# Shaping a minibinder to a HEAT repeat protein

A tryptophan sits on a short helix of our target, with a proline on one side and a run of mostly polar residues on the other. The target is a HEAT repeat domain-containing protein from Streptomycetaceae, possibly just one domain of it, and the binder is a three-helix, 70-residue miniprotein. All structures and binding outcomes here are computed, with no experiment behind them.

Target sequence: MIAADAHLPITLLDDPDPGIREVAAYALAAASSRAGEISAALHARFRVEDHARVRAGMLLAIAQLAREHRHEDATAFTRALWSDPARPAEVRVGAALGWLCQVDDPVPDTLRTTIEESVTPELCRLLSPSPWMRQVDDRGAEGLPHTLWQMLDPDTWPGPPEPVF

Starting binder: RERYWKFFKGMSIIALVVLSEFIALVQKEMKKRGFKSLEEFKKTKYYKKLREKLLKKFEKEVEKLKKEFR

This is the structural model for those sequences.
């Protein structure tokens, strides 16, 4: 259904409801066909998207689609965004998360710096309603920092609370 | 990193399923009510109800997914 009628999910990227735009982006990221057309539509909507939460989610959708279809241009695209200090924090963090999900390379020091500079209580509150940013750990405003530190330093992240002796 | 990618992939598949159901329901309701234009139908209370149903179902299914990654 979705593959045969890709136009309908793409037109939902322009829905007046930001929740619908976000779900449409995530659904399009799961596409098995027409990945080039879908990537172009996601990029086009990202450029005009004013809702910070949806903007970050579209970067994740772009990254996932690129990983599934081996679109190497998206790796450079996300790196250009998270490394640019002039970009809004939700764009830098969304692009950083997208990059981390696309590649297995060691985490660059500049990406760590970007996270340290950009992840503030204000950004966490802004992004906490996002199902992905919040829902992995369900810690509300703390979910985003927790998720990021798990991805950045998995060996040093203290896991669940330790038993007390 | 792989664990969080797998979570997002699962969430995107859920989004695909629930959005496909939503699209089918919108098309069915448009035919039932005699609407030919999606832009016209989007202004109605019928579309707004279907949108709320979609968003609620998506959140519910994502909650189930979170338990797999706990």
């Amino acid at each position: 259904m979705i593959a045969a009628d890709a136009h309908l999910p793409i037109t939902l990227l322009d829905d007046p409801d930001p929740g619908i735009r976000e779900v449409a982006a995530y659904a399009l990221a799961a596409a098995s066909s027409r990945a080039g057309e879908i990537s172009a539509a996601l990029h086009a909507r990202f450029r005009v998207e004013d809702h910070a939460r949806v903007r970050a989610g579209m970067l994740l959708a772009i990254a996932q689609l690129a990983r599934e279809h081996r679109h190497e241009d998206a790796t450079a695209f996300t790196r250009a965004l998270w490394s640019d200090p002039a970009r809004p924090a939700e764009v830098r963090v969304g692009a950083a998360l997208g990059w981390l999900c696309q590649v297995d390379d060691p985490v660059p020091d500049t990406l760590r710096t970007t996270i340290e500079e950009s992840v503030t209580p204000e950004l966490c509150r802004l992004l906490s309603p996002s199902p992905w940013m919040r829902q992995v750990d369900d810690r509300g405003a703390e979910g985003l920092p927790h998720t990021l530190w798990q991805m950045l330093d998995p060996d040093t992240w203290p896991g669940p609370p330790e038993p007390v002796f | 990193r792989e664990r969080y990618w797998k979570f997002f992939k699962g969430m995107s598949i859920i989004a695909l399923v629930v959005l496909s159901e939503f699209i089918a329901l919108v098309q069915k309701e448009m035919k039932k009510r005699g609407f030919k234009s999606l832009e016209e139908f989007k202004k109605t209370k019928y579309y707004k109800k279907l949108r709320e149903k979609l968003l609620k179902k998506f959140e519910k299914e994502v909650e189930k997914l979170k338990k797999e990654f706990r």

Each mutant carries substitutions in the binder and is compared with the running best, initially the starting design.

## 1. Met11Phe, Leu19Phe and Phe58Tyr

What is the verdict on Met11Phe, Leu19Phe and Phe58Tyr? Prediction: detrimental.

Binder Phe11 keeps methionine's contacts with target Tyr26, Pro131 and Trp132, and binder Phe19 adds target Val23. However, binder Tyr58 loses target Pro131, and binder Leu54 loses target Ile20. The extra bulk may crowd this hydrophobic surface, though no single substitution can be blamed.

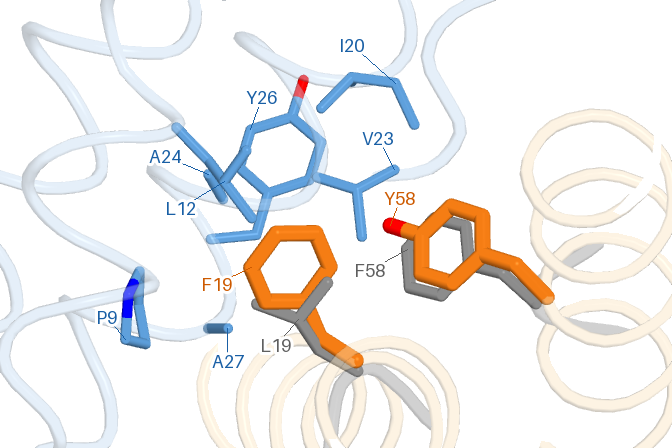
Leu19Phe and Phe58Tyr near target Leu12, Val23 and Tyr26, with old side chains gray, new ones orange and target residues blue. Only one of the repeated predictions is pictured each time, with dashes for its possible hydrogen bonds; only those that persist from model to model count as bonds in the text.

## 2. Glu63Ala

Does Glu63Ala bind more strongly than the running best? Prediction: no, the two are about level.

In the binder's third helix, Glu63 lies near the like-charged target Asp138. Alanine removes that pairing and makes no steady contact, suggesting that any repulsion is mild. The starting design stays.

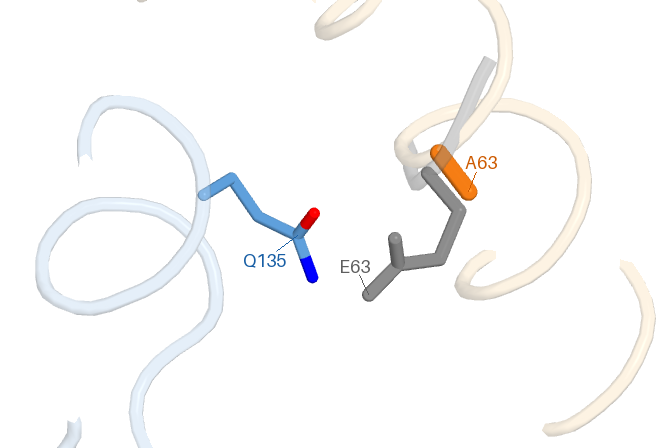
Glu63Ala beside target Gln135.

## 3. Phe8Ile, Leu16Arg and Lys42Arg

Do Phe8Ile, Leu16Arg and Lys42Arg damage binding? Prediction: they don't; binding holds steady.

Binder Phe8 nestles among target Tyr26, Leu60, Ala61, Gln64 and Trp132, whereas isoleucine touches only target Cys101. The binder's new arginines, at 16 and 42, hydrogen-bond to the backbones of target Ala30 and Thr11, respectively. These gains may offset the lost packing, but the mutant is not kept.

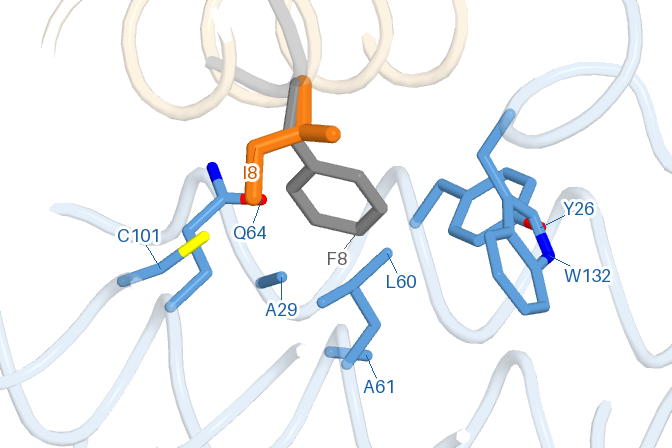
Phe8Ile among target Tyr26, Leu60, Cys101 and Trp132.

## 4. Glu2Gln, Met11Trp and Phe58Glu

How do Glu2Gln, Met11Trp and Phe58Glu fare? Prediction: they are detrimental.

Binder Gln2 gives up the salt bridge to target Arg67, and binder Trp11 loses target Trp132. Where binder Phe58 lies against target Val23 and Pro131, glutamate only grazes the valine. A charge is a poor match for that nonpolar patch, but any of these losses could contribute.

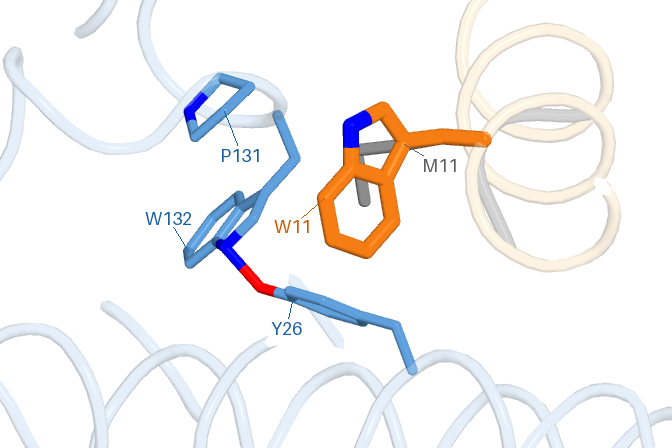
Met11Trp with target Tyr26, Pro131 and Trp132.

## 5. Trp5Tyr

Does Trp5Tyr bring stronger binding? Prediction: yes, binding strengthens.

In the binder's first helix, Trp5 rests against target Arg67, Glu68 and Cys101. Tyrosine retains the arginine and cysteine contacts, adds target Gln64 and hydrogen-bonds to Glu68. A smaller ring tipped with a hydroxyl seems to suit this partly polar spot. This mutant becomes the running best.

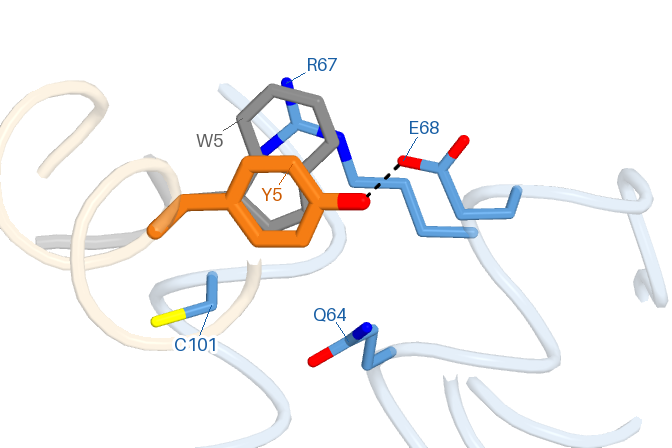
Trp5Tyr with target Gln64, Arg67, Glu68 and Cys101.

## 6. Ala15Val, Gln27Leu and Lys66Arg

Do Ala15Val, Gln27Leu and Lys66Arg harm binding? Prediction: they do, badly.

Binder Arg66 bridges to target Asp138 but, like lysine, sits near the positive target Arg134. Binder Leu27 has no steady contact. Binder Val15 adds target Val23, while binder Tyr5 loses target Gln64 and Cys101. Valine's branch may nudge the first helix out of place, although it is not tested alone.

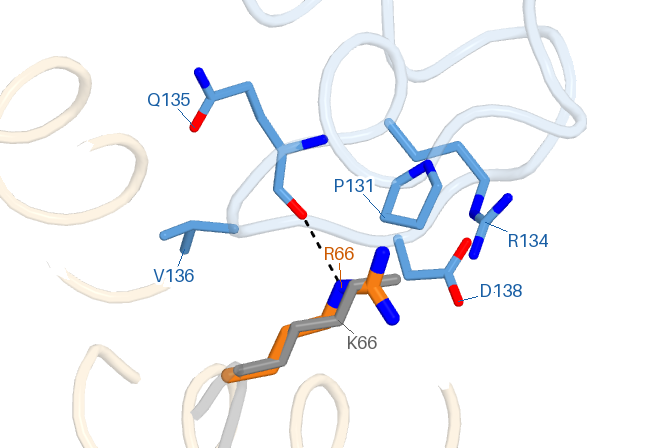
Lys66Arg near target Arg134, Gln135 and Asp138.

## 7. Arg51Tyr

What is the verdict on Arg51Tyr? Prediction: strongly detrimental.

Binder Arg51 forms a salt bridge with target Asp17 and leans on target Ile20. Tyrosine touches both, but offers the aspartate only a neutral hydrogen bond. Farther off, binder Met11 loses target Tyr26. This acidic loop probably needs a positive partner to hold the binder in position.

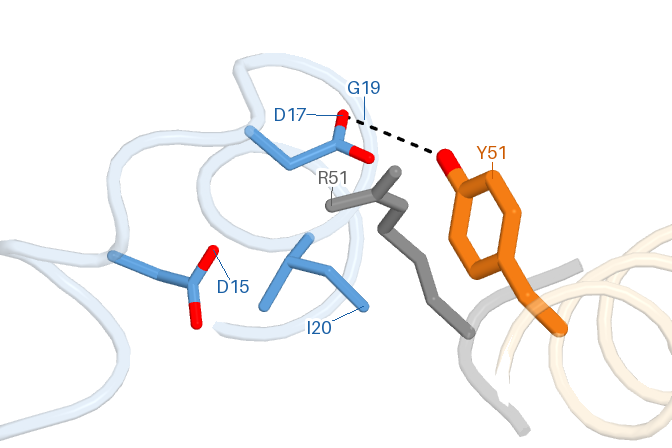
Arg51Tyr near target Asp15, Asp17 and Ile20.

## 8. Leu16Lys

Does Leu16Lys outdo the running best? Prediction: no, binding is about the same.

Like leucine, binder Lys16 lies against target Ala27 and Ala30, and it adds a hydrogen bond to the Ala30 backbone. Lysine's hydrocarbon stem can apparently stand in for leucine here. The running best is unchanged.

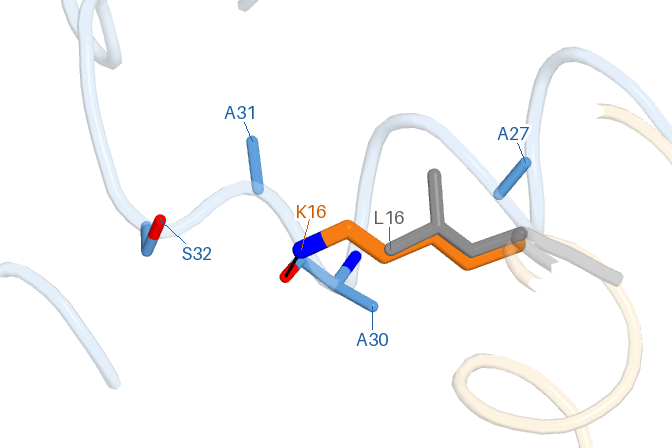
Leu16Lys beside target Ala27 and Ala30.

## 9. Tyr4Met

Does Tyr4Met damage binding? Prediction: it doesn't; binding is stable.

Binder Tyr4 touches target Thr147 and Met151 and hydrogen-bonds to target Gln150. Methionine keeps Met151 and turns to target Cys101 and Trp132. Fresh nonpolar packing may pay for the lost bond, but with no net gain, tyrosine stays.

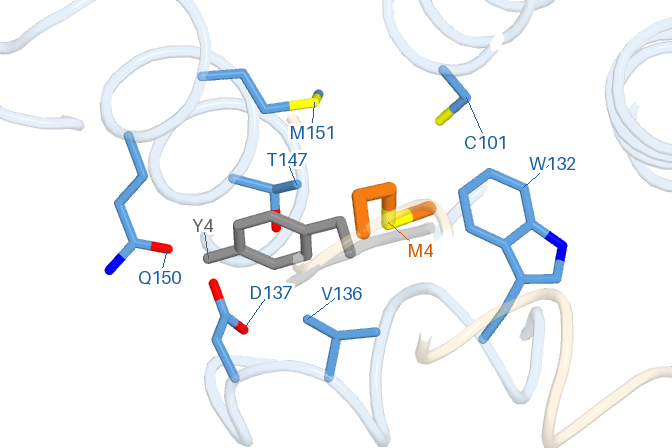
Tyr4Met among target Cys101, Trp132, Gln150 and Met151.

## 10. Glu59Asp

Where does Glu59Asp leave binding? Prediction: essentially unchanged.

Either acid at binder position 59 forms a salt bridge with target Arg134, so the shorter reach seems to cost nothing. The running best stands.

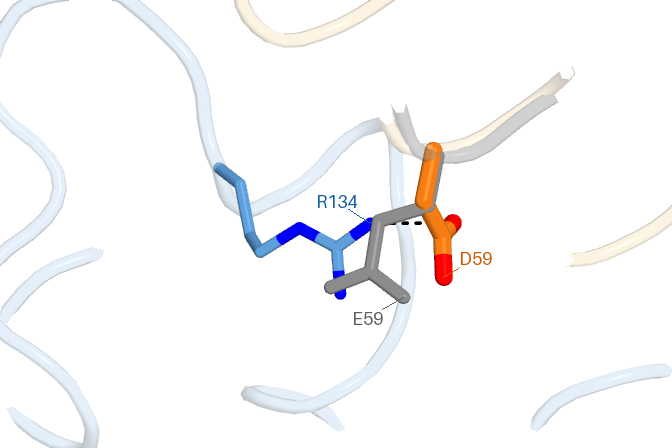
Glu59Asp beside target Arg134.

## 11. Leu38Phe

Does Leu38Phe give stronger binding? Prediction: no, it matches the running best.

Leu38, in the binder's middle helix, has no steady target contact. Phenylalanine reaches target Leu8, Thr11 and Leu12, but binder Lys42 loses its salt bridge to target Asp15. The effects may cancel, and leucine stays.

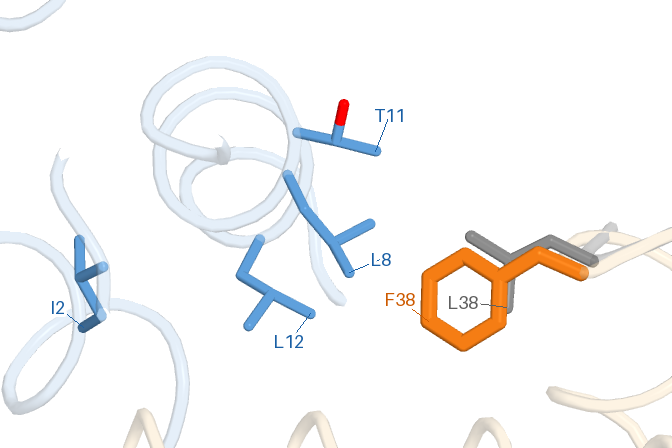
Leu38Phe near target Leu8, Thr11 and Leu12.

## 12. Lys57Val, Glu59Asp and Lys66Ala

Do Lys57Val, Glu59Asp and Lys66Ala hurt binding? Prediction: they don't; binding improves.

Binder Ala66 still touches target Arg134, without lysine's competing positive charge. Binder Phe7 and Val62 now meet that arginine too, and binder Arg70 hydrogen-bonds to its backbone. Binder Asp59 preserves its salt bridge, while position 57 makes no steady contact before or after.

Relief of repulsion is a plausible explanation, but Lys66Ala is not isolated. All three substitutions enter the running best.

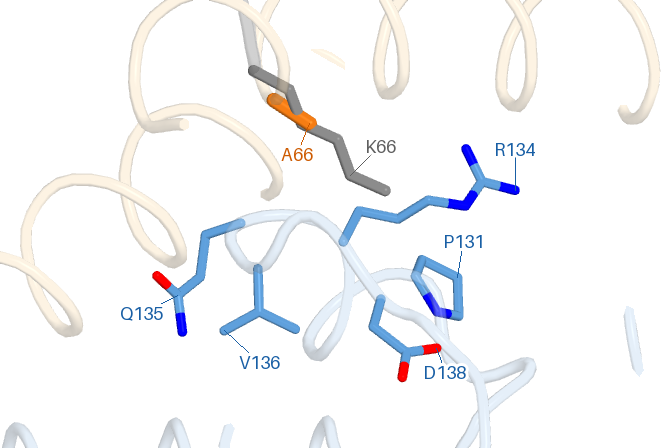
Lys66Ala near target Arg134 and Gln135.

## 13. Phe7Leu, Lys31Arg and Asp59Tyr

What is the verdict on Phe7Leu, Lys31Arg and Asp59Tyr? Prediction: highly detrimental.

Binder Phe7 spans target Trp132, Arg134 and Gln135; leucine keeps only Gln135. Binder Tyr59 trades the Arg134 salt bridge for packing, and binder Glu63 loses its own bridge to that arginine. Position 31 makes no steady contact either way. The weakened hold on target Arg134 is a likely cause.

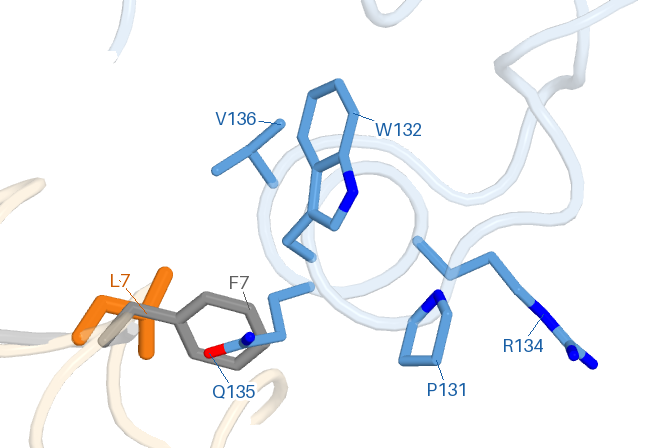
Phe7Leu near target Trp132, Arg134 and Gln135.

## 14. Glu2Gln, Met11Tyr and Lys42Asp

Do Glu2Gln, Met11Tyr and Lys42Asp strengthen binding? Prediction: no, it weakens sharply.

Binder Gln2 again forfeits the bridge to target Arg67, and binder Tyr11 loses target Pro131. At binder position 42, a salt bridge to target Asp15 becomes a meeting of negative charges. That reversal looks costly, though its share is unknown.

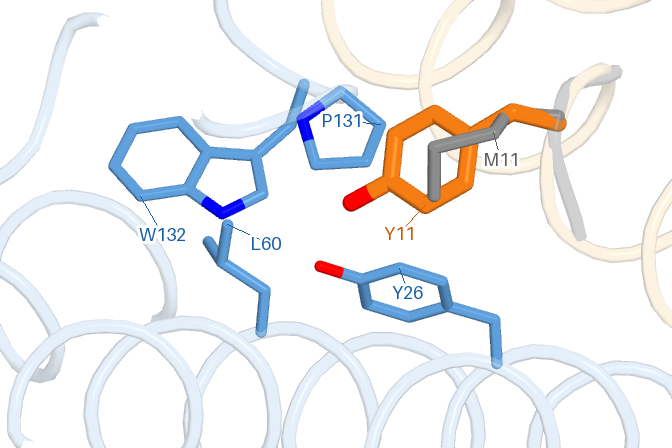
Met11Tyr with target Tyr26, Pro131 and Trp132.

## 15. Tyr4Met

Does Tyr4Met damage binding in the current running best? Prediction: it does; binding suffers.

Methionine makes the same contacts as in mutant 9, but the tyrosine it replaces sits differently. Binder Tyr4 now touches target Cys101 and Gln135 and hydrogen-bonds to the backbone of target Trp132. There seems to be more to lose, so a tolerated substitution need not stay tolerated as a design changes.

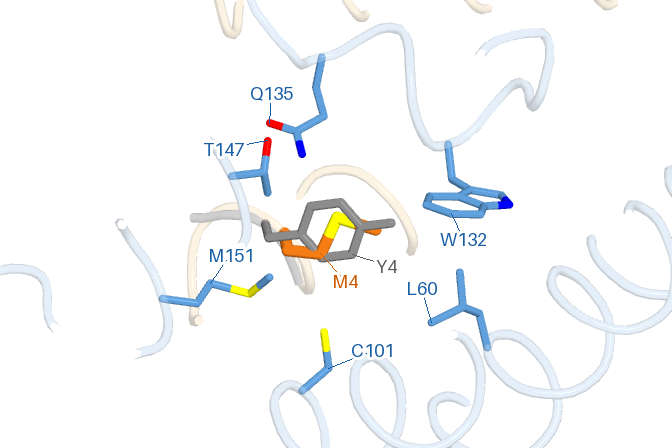
Tyr4Met among target Cys101, Trp132, Gln135 and Met151.

## 16. Arg70Ile

How does Arg70Ile fare? Prediction: it is very detrimental.

The binder's terminal Arg70 hydrogen-bonds to the backbones of target Arg134 and Val136 and lies along target Gln135 to Asp137. Isoleucine merely brushes Val136, and binder Glu63 loses its bridge to Arg134. Arginine's reach and hydrogen bonding apparently outweigh its closeness to the positive target Arg139.

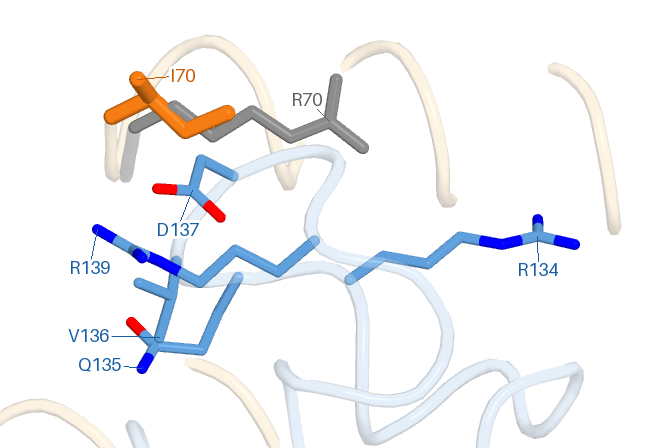
Arg70Ile beside target Arg134, Val136 and Asp137.

## 17. Gln27Lys

Does Gln27Lys beat the running best? Prediction: no, binding is comparable.

Binder Gln27 only skims target Asp5, and lysine only skims target Leu8. With no salt bridge forming, the added charge seems to matter little. Glutamine stays.

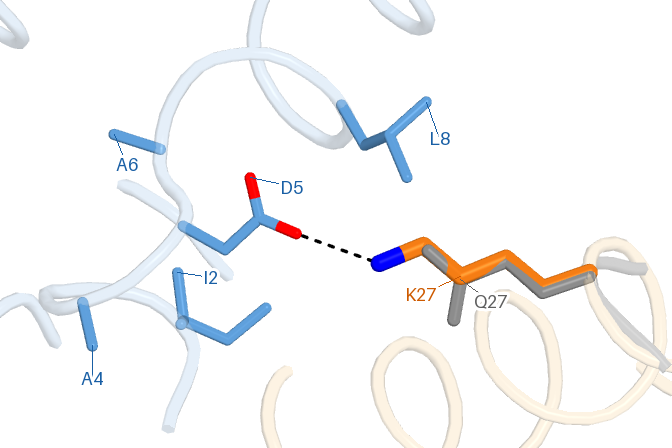
Gln27Lys near target Asp5 and Leu8.

## 18. Phe7Leu, Ser20Met and Ala66Leu

Do Phe7Leu, Ser20Met and Ala66Leu impair binding? Prediction: they do; binding declines.

Binder Leu7 loses phenylalanine's hold on target Trp132, Arg134 and Gln135. Binder Leu66 hardly reaches Arg134, and binder Met20 gains only a glancing contact with target Pro9. Looser packing around the arginine may be responsible, as is also possible in mutant 13.

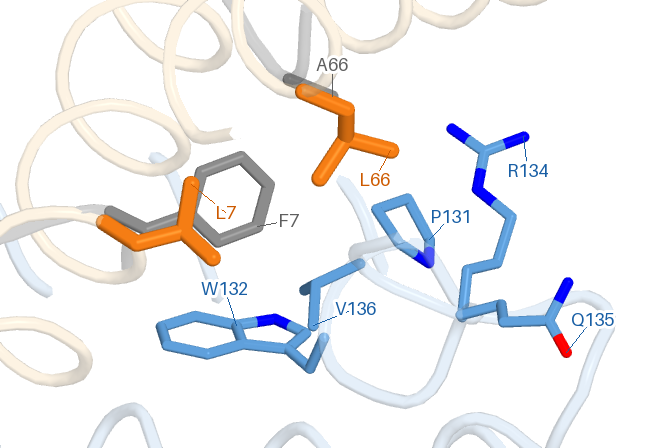
Phe7Leu and Ala66Leu near target Trp132, Arg134 and Gln135.

## 19. Leu54Phe

What is the verdict on Leu54Phe? Prediction: detrimental.

Binder Phe54 keeps leucine's contact with target Ile20 and adds target Val23. However, binder Phe22 shifts from target Leu12 to Ile20, and binder Phe58 loses target Tyr26. The larger ring probably displaces neighbors that already fit.

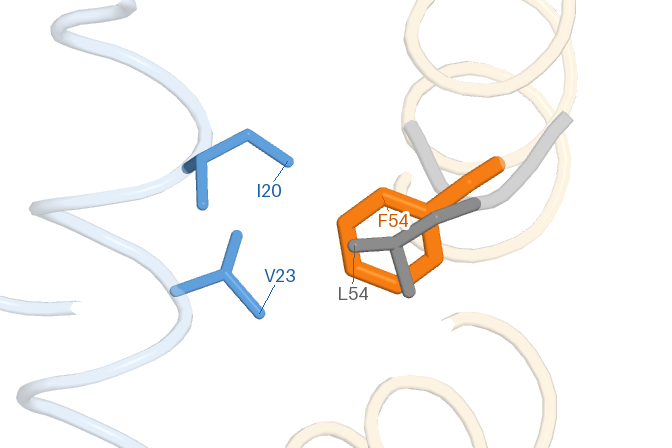
Leu54Phe beside target Ile20 and Val23.

## What this target wants

The overall best is mutant 12, carrying Trp5Tyr, Lys57Val, Glu59Asp and Lys66Ala. Its modelled interface is confident, and it is predicted to bind far better than the starting design.

Final binder: RERYYKFFKGMSIIALVVLSEFIALVQKEMKKRGFKSLEEFKKTKYYKKLREKLLKVFDKEVEKLAKEFR

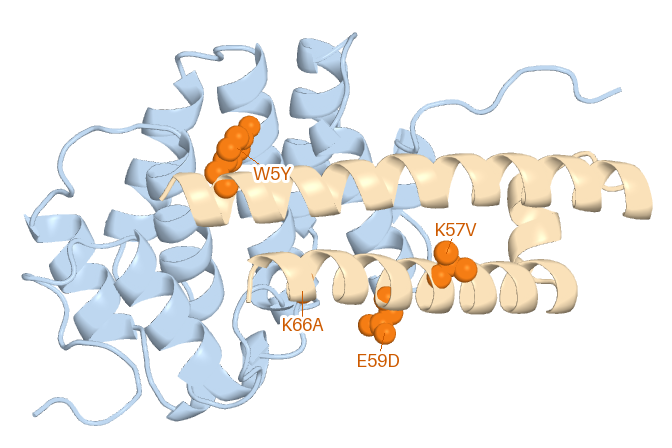
The final complex, with the target pale blue, the binder pale orange and side chains that differ from the start as orange spheres.

The predictions favor a snug hydrophobic center, with binder Phe7, Phe8, Met11 and Phe58 around target Tyr26, Pro131 and Trp132, and leucines at binder positions 19 and 54. Much of that evidence comes from combined substitutions, and Phe8 is replaced once without net loss. Single substitutions support tyrosine at binder position 5 and, in the final setting, at 4.

Around that center, they favor complementary polar partners: binder Arg51 for target Asp17, and binder Arg70 for the backbone of target Arg134 and Val136. Less directly, they support a positive residue at binder position 42, acids at 2 and 59, and a small, uncharged side chain at 66.

The models argue against larger rings at binder positions 11, 19 and 54, a charge at 58, and an acid facing target Asp15. An added contact is worth little if it unsettles those already in place.